# Design review: an antibody Fv against a DUF1573 protein

The target is a DUF1573 domain-containing protein from Cytophagales.

Target sequence, whose residues appear without a prefix: MKKLILIFAMAFTAFAVQAQNETEKATTEKEEVKGPVITFDETEKDFGEITQGTKVEHTFKFTNTGTEVLRISNVAATCGCTVPKWPKEPVAPGKTGEIKVSFNSAGKMGKQRSVVRIYSNASEPIEKVTLISNVTKSGK

Starting Fv, with heavy (H:) and light (L:) chains each numbered sequentially: VH: QVQLVQSGAEVKKPGASVKVSCKASGYTFTKYDINWVRQAPGQGLEWMGEINPKSGNAYYDEKFQGRVTMTRDTSISTAYMELSRLRSDDTAVYYCARAASPHEMDFAYWGQGTTVTVSS VL: DIQMTQSPSFLSASVGDRVTITCRASQSIFDVLAWYQQKPEKAPKRLIYKASTLQSGVPSRFSGSGSGTEFTLTISSLQPEDFATYYCQQHWSTPLTFGQGTKLEIK

Folding the sequences together gives this model.
């Protein structure tokens, strides 16, 4: 079995690597991913129990672990989240960025799950981070 | 290759509980949410909830809140769904499912299904 | 919650026909929609994701289109193996919701 070269050009195509076709597989993260790559320190924030009416905030930190400049084109959040703050300038390979989000629990009750999507020119063009909380009655 | 293999069929009486397992292989179990979807005879697909295997946090559809518990054992790459206080309308095939990538919530991989029959 | 309304619920067609199935979301889900095929006694199989991207290995007679609130699955020339039930699914936000399904039978 002979393994070599192909790791460059295209086949990934295969991703495909290779190849075709081969080991696309291949998820043992061995090769450097081409293009920009968003790598978050964490993708989920659990606020635990919060009193209804509380506004909570979190910052998701990421690194561009890819080989090309990252440009985030939009950040969209589901109901209940305030407009997130995110890098408007390009993020070079090896550099970090932050996505700041908040959740307003007014009018909410019980277990909550809010999804924030980050749109970019990355190899995975839509990334997801999640806020979780359990909203309890006010007055405590 | 990603595989989700579920436990075998169950027959239960009303008021009982059932716990279905979903053993994952071919990928890093803690990197992807496991979702549970059920299908009553002749009916459509109904999402029940999801669990993040890394944190153990689960989120349920309202209609199952209070009756469903989703858990996992990361040491054996297995997710579980337990439904309590069973009723005859809980008769269904129960599926575990996983997205193609960690950031998606559509389902590229499905278990084979576990038939749960609730009858007197 | 986002409601997905699928039409028709039942469709009878002949081999070679062009078949169209529609799915409507109660609010915009952008392109965050998938289509599934389910054959009797089997788990669902994803055909299309991102509204229009064909899953690898799915025949090219299947196509998807739409964005926002209106989506369409088209089979350009129906084959005998396409007898199945088809579901759309939004995954823009939780709870994740499916259309009620379209059962496609061969005439």
């Amino acid at each position: 079995m002979k393994k070599l070269i192909l790791i460059f050009a295209m086949a990934f195509t295969a991703f495909a690597v290779q190849a075709q076709n081969e080991t696309e597989k291949a998820t043992t993260e061995k090769e450097e991913v081409k293009g920009p790559v968003i790598t978050f320190d964490e993708t989920e924030k659990d606020f635990g129990e919060i009193t209804q009416g509380t506004k909570v905030e979190h910052t998701f930190k990421f690194t561009n672990t890819g080989t090309e400049v990252l440009r985030i084109s939009n950040v969209a959040a589901t109901c209940g989240c305030t407009v997130p703050k995110w890098p408007k300038e390009p993020v070079a390979p090896g550099k970090t960025g932050e996505i700041k989000v908040s959740f307003n629990s007014a009018g909410k009750m019980g277990k909550q799950r809010s999804v924030v999507r980050i749109y970019s020119n990355a190899s995975e063009p839509i990334e997801k981070v999640t806020l979780i909380s359990n909203v309890t009655k006010s007055g405590k | 290759q990603v595989q989700l293999v579920q436990s075998g069929a169950e027959v239960k009486k009303p008021g009982a509980s059932v716990k279905v397992s979903c053993k994952a292989s071919g990928y890093t179990f803690t990197k992807y949410d496991i979702n549970w979807v059920r299908q009553a005879p002749g009916q459509g697909l109904e999402w029940m909830g999801e669990i993040n295997p890394k944190s153990g946090n689960a989120y349920y559809d309202e209609k199952f809140q209070g009756r469903v518990t989703m858990t996992r054992d990361t040491s054996i790459s297995t997710a579980y769904m337990e439904l309590s206080r069973l009723r005859s309308d809980d008769t269904a095939v129960y599926y575990c499912a996983r997205a193609a990538s960690p950031h998606e919530m559509d389902f590229a991989y499905w278990g084979q299904g576990t038939t749960v029959t609730v009858s007197s | 919650d986002i409601q997905m309304t699928q039409s028709p619920s039942f469709l009878s067609a002949s081999v070679g026909d062009r078949v169209t199935i529609t799915c409507r979301a109660s609010q915009s889900i952008f392109d965050v929609l998938a289509w599934y095929q389910q054959k009797p006694e089997k788990a669902p199989k994803r055909l299309i994701y991102k509204a229009s991207t064909l899953q690898s290995g799915v025949p090219s007679r299947f196509s998807g289109s739409g964005s926002g609130t209106e989506f369409t699955l088209t089979i350009s020339s129906l084959q005998p193996e396409d007898f199945a039930t088809y579901y759309c699914q939004q995954h823009w936000s939780t709870p994740l919701t499916f259309g009620q399904g379209t059962k496609l039978e061969i005439k």

All structures and binding effects described here come from computational prediction, with none measured at the bench.

## 1. H:Pro102 and L:Ser93

Changing H:proline 102 to asparagine and L:serine 93 to leucine is expected to hurt. In the starting design, which is the first template, H:Pro102 grazes Lys128 and L:Ser93 rests against Thr78. The mutant cannot be placed reliably, and neither mutation can be blamed separately. Both are dropped.

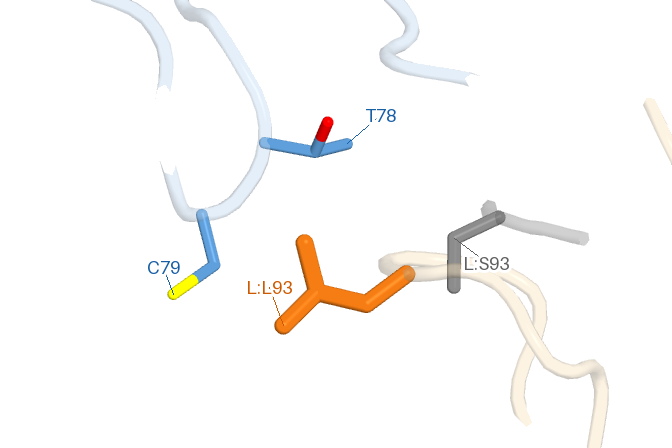
L:serine 93 to leucine, with the old side chain gray, the new one orange, and target residues Thr78 and Cys79 blue. Here and below, any dashes link polar atoms that lie close in one sampled model; only those that persist from model to model count as bonds in the text.

## 2. H:Glu50 and L:Lys50

This mutant takes H:glutamate 50 to aspartate and L:lysine 50 to isoleucine, and is inferior by the score. H:Glu50 lies against Arg113 and forms a salt bridge with it, while L:Lys50 only brushes Ile126. The shorter aspartate may struggle to reach the arginine, but paired mutations and an uncertain pose leave that unproven. The template stays.

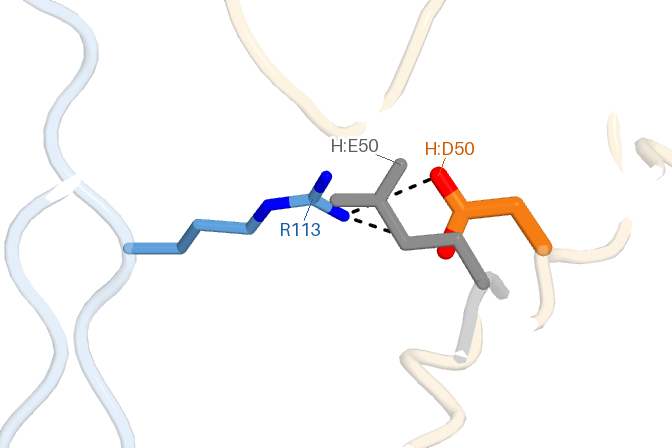
H:glutamate 50 to aspartate, beside target Arg113.

## 3. L:Ser93

On its own, L:serine 93 to asparagine is expected to hurt and is set aside. The larger amide may fit less easily than serine beside Thr78, although there is no dependable pose to confirm this.

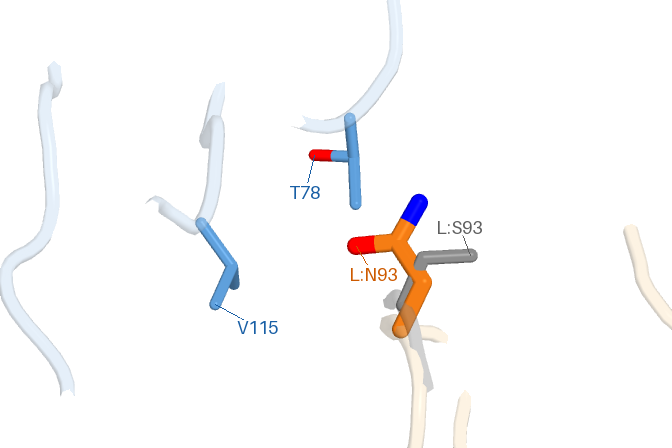
L:serine 93 to asparagine, with target Thr78 and Val115.

## 4. L:Trp92

Mutating L:tryptophan 92 to phenylalanine gives a far inferior design by the score. Tryptophan lies against Arg117 and hydrogen-bonds to it through the binder's backbone. The mutant's placement is unresolved, but phenylalanine has the same backbone atoms, so losing the broad indole surface is a plausible cause. Tryptophan is retained.

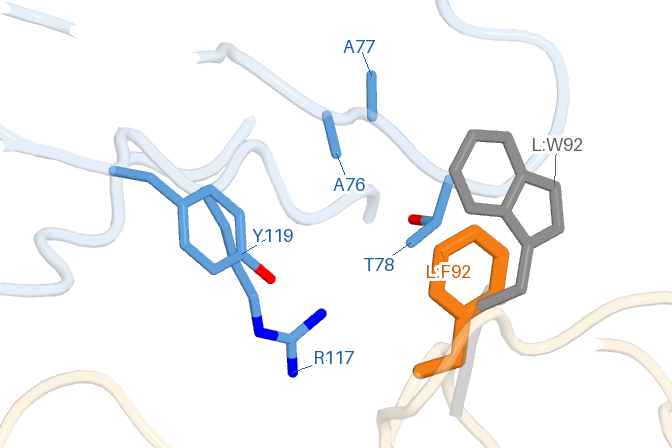
L:tryptophan 92 to phenylalanine, near target Thr78, Arg117 and Tyr119.

## 5. L:Val32

The change of L:valine 32 to phenylalanine is expected to help greatly. Valine hardly reaches Arg117, whereas phenylalanine packs against it. Aromatic rings pair well with arginine's flat, positive guanidinium group, which may explain the gain, though the binding pose also shifts. This mutant becomes the template.

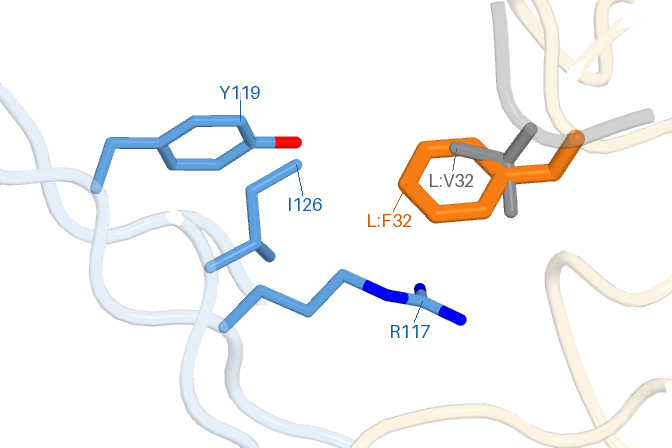
L:valine 32 to phenylalanine, with target Arg117, Tyr119 and Ile126.

## 6. H:His103

With H:histidine 103 changed to asparagine, the design is superior by the score. In the template, histidine contacts Glu124 and Glu127 and hydrogen-bonds to the latter. Asparagine keeps that bond, sits against Glu127 and Lys128, and adds a hydrogen bond to the Lys128 backbone. Its compact amide, both donor and acceptor, seems well matched to this strand. The mutation is carried forward.

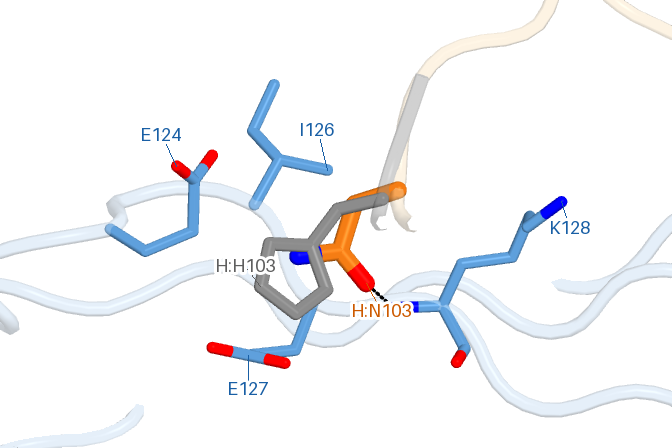
H:histidine 103 to asparagine, among target Glu124, Ile126, Glu127 and Lys128.

## 7. H:Met105

Taking H:methionine 105 to alanine is expected to hurt badly. Methionine packs against Val115 and Lys128, while alanine makes no lasting contact. H:Ala58 gains a backbone hydrogen bond to Lys111, but H:Asn57 loses its bond to Asp46 and H:Asn103 its bond to the Lys128 backbone. The long nonpolar side chain appears to help seat the wider interface, and it stays.

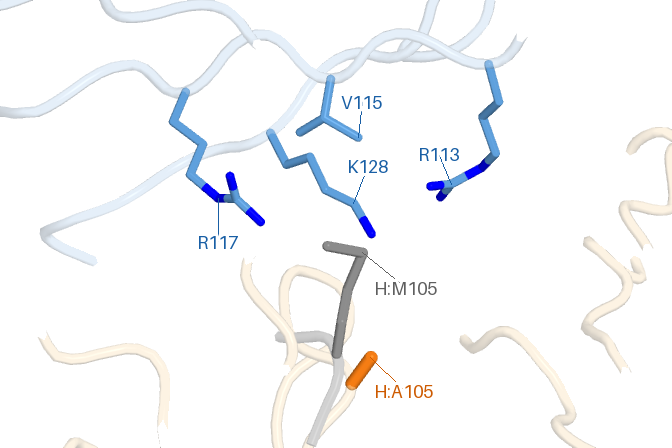
H:methionine 105 to alanine, with target Arg113, Val115, Arg117 and Lys128.

## 8. H:Asn103

By the score, H:asparagine 103 to aspartate is far inferior to the template. Aspartate has a similar shape but lacks the amide's hydrogen-bond donor and would bring negative charge close to Glu127. Repulsion is a reasonable inference, though no trustworthy pose emerges. Asparagine remains.

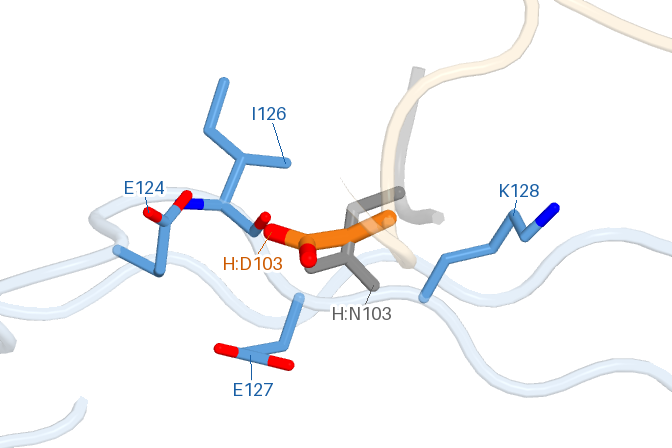
H:asparagine 103 to aspartate, near target Glu127 and Lys128.

## 9. H:Asn57 and H:Met105

Together, H:asparagine 57 to serine and H:methionine 105 to tyrosine are expected to hurt substantially. Asparagine hydrogen-bonds to Glu44 and Asp46, whereas the shorter serine only skims Glu44 and Ile132. Tyrosine trades methionine's packing against Val115 and Lys128 for a hydrogen bond to Lys128.

Nearby, H:Pro102 settles against Glu124, and H:Asn103 bonds to the backbone of Ile126 instead of Lys128. Either mutation or both could cause the decline, and neither is kept.

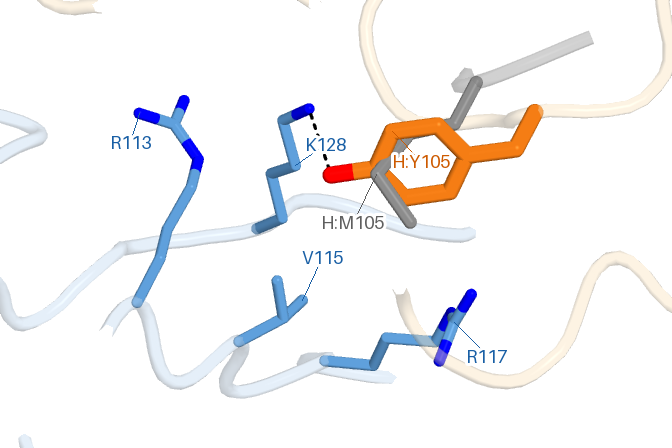
H:methionine 105 to tyrosine, with target Arg113, Val115, Arg117 and Lys128.

## 10. H:Asn57

The mutant with H:asparagine 57 changed to valine is far inferior by the score. Valine finds a nonpolar contact with Ile132 but cannot hydrogen-bond to Glu44 or Asp46 through its side chain. That is apparently a poor exchange, and the template stands.

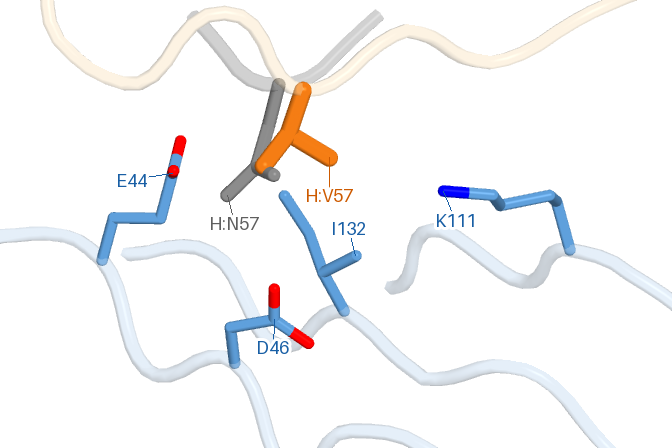
H:asparagine 57 to valine, among target Glu44, Asp46, Lys111 and Ile132.

## 11. H:Asn57

Changing H:asparagine 57 to arginine is expected to hurt severely. In place of asparagine's hydrogen bonds, arginine forms a salt bridge with Asp46 and lies against it and Ile132, but its positive charge comes close to Lys111. Elsewhere, H:Asp33 loses its salt bridge with Arg113 and H:Tyr59 its contact with Gln112. These costs probably outweigh the new ion pair. The mutation is discarded.

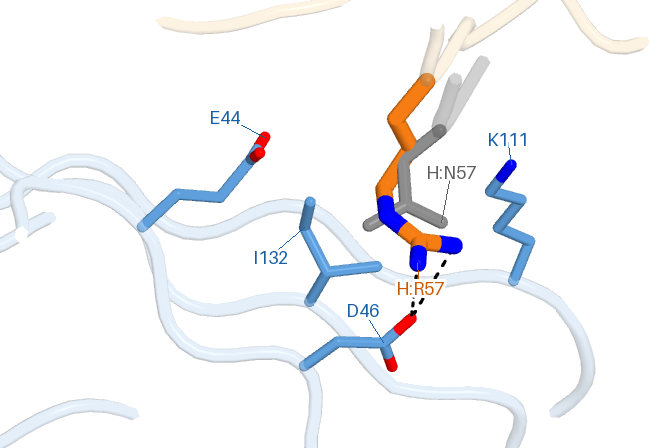
H:asparagine 57 to arginine, among target Glu44, Asp46, Lys111 and Ile132.

## 12. H:Asn103

Mutating H:asparagine 103 to tyrosine leaves the design far inferior by the score. The bulky ring may be unable to reproduce asparagine's close bonding to Glu127 and the Lys128 backbone, but the modelled complex is too uncertain to tell. The template is unchanged.

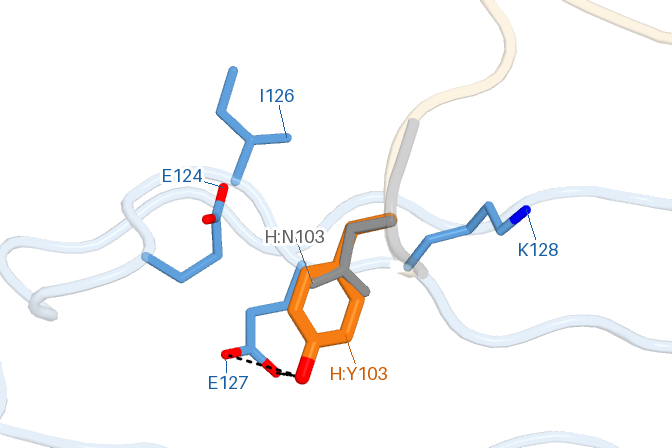
H:asparagine 103 to tyrosine, near target Glu127 and Lys128.

## 13. H:Tyr59

The mutation of H:tyrosine 59 to lysine is expected to hurt considerably. Tyrosine spreads across Lys111, Gln112 and Arg113. Lysine would replace that broad surface with a positive charge beside basic residues, a likely mismatch, although its contacts cannot be assigned with confidence. Tyrosine is kept.

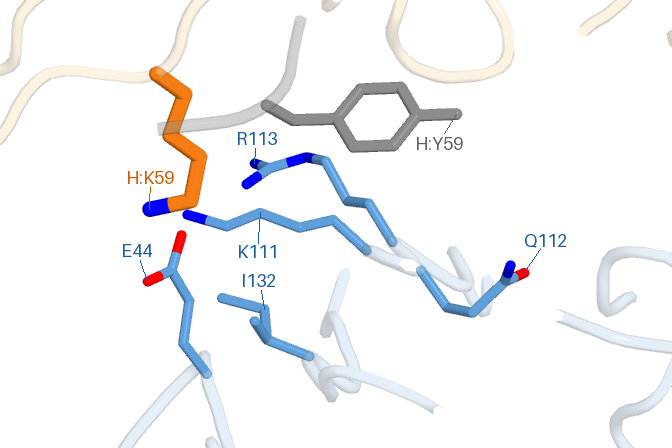
H:tyrosine 59 to lysine, with target Lys111, Gln112 and Arg113.

## 14. H:Glu50

Taking H:glutamate 50 to tryptophan yields a far inferior mutant by the score. Tryptophan cannot form the salt bridge with Arg113, and no reliable binding mode is found. Alongside the earlier aspartate-containing mutant, this suggests that charge, and perhaps reach, matters here. Glutamate stays.

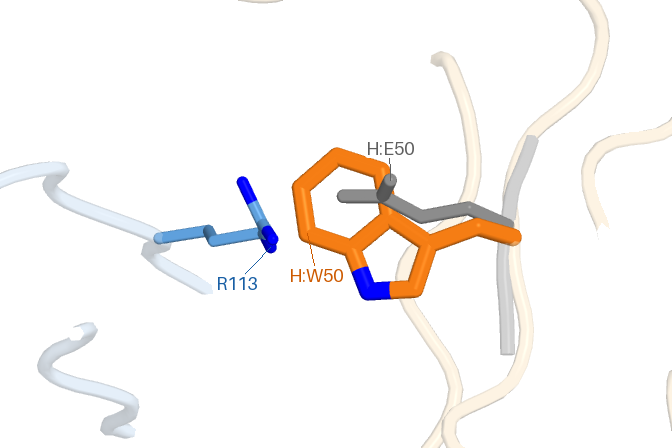
H:glutamate 50 to tryptophan beside target Arg113, with the mutant overlaid on the template's pose.

## 15. L:His91 and L:Ser93

Combining L:histidine 91 to glycine with L:serine 93 to aspartate is expected to help. L:Gly91 preserves the backbone hydrogen bond to Arg117, which needs no side chain, and L:Asp93 rests against Thr78 as serine does. These unchanged contacts do not explain the gain, and neither mutation can be credited alone. Both enter the template.

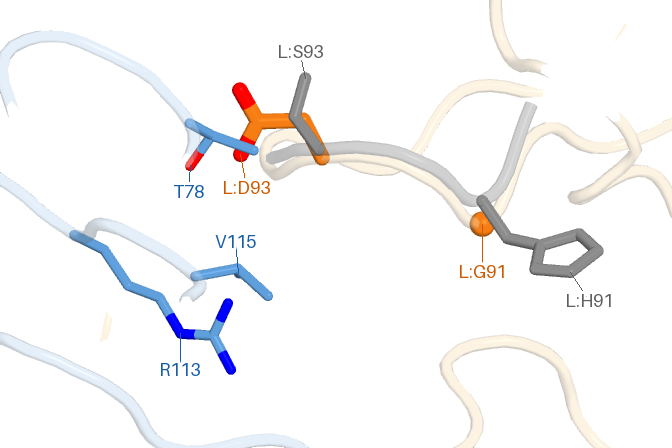
L:histidine 91 to glycine and L:serine 93 to aspartate, with target Thr78, Arg113 and Val115.

## The resulting design

Mutant 15 is the best overall, carrying H:Asn103, L:Phe32, L:Gly91 and L:Asp93. It is far superior to the starting design by the score, and its interface is confidently predicted.

Final sequence: VH: QVQLVQSGAEVKKPGASVKVSCKASGYTFTKYDINWVRQAPGQGLEWMGEINPKSGNAYYDEKFQGRVTMTRDTSISTAYMELSRLRSDDTAVYYCARAASPNEMDFAYWGQGTTVTVSS VL: DIQMTQSPSFLSASVGDRVTITCRASQSIFDFLAWYQQKPEKAPKRLIYKASTLQSGVPSRFSGSGSGTEFTLTISSLQPEDFATYYCQQGWDTPLTFGQGTKLEIK

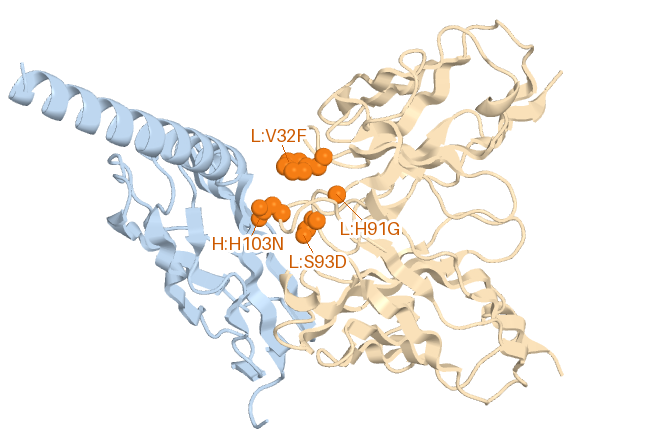
The whole final complex, with the target pale blue, the binder pale orange, and side chains that differ from the start as orange spheres.

## What this target wants

The predictions favor a binder that surrounds Arg113 and Arg117. Arg113 takes a salt bridge from H:Glu50 and packing from L:Thr94 and H:Tyr59, which also covers Lys111 and Gln112. Arg117 prefers large aromatic neighbors, L:Phe32 and L:Trp92, with backbone hydrogen bonds from L:Gly91 and L:Trp92. Beside Thr78, L:Asp93 has support only in combination with L:Gly91.

At the acidic patches, the predictions favor compact, neutral amides: H:Asn57 for Glu44 and Asp46, and H:Asn103 for Glu127 and the Lys128 backbone. Val115 and Lys128 suit a long, flexible, nonpolar side chain such as H:Met105.

The changes to avoid, by these predictions, are shrinking L:Trp92 or H:Met105, removing the charge of H:Glu50, trading either asparagine's hydrogen bonds for bulk or nonpolar contact, and placing like charges beside Lys111, Arg113 or Glu127.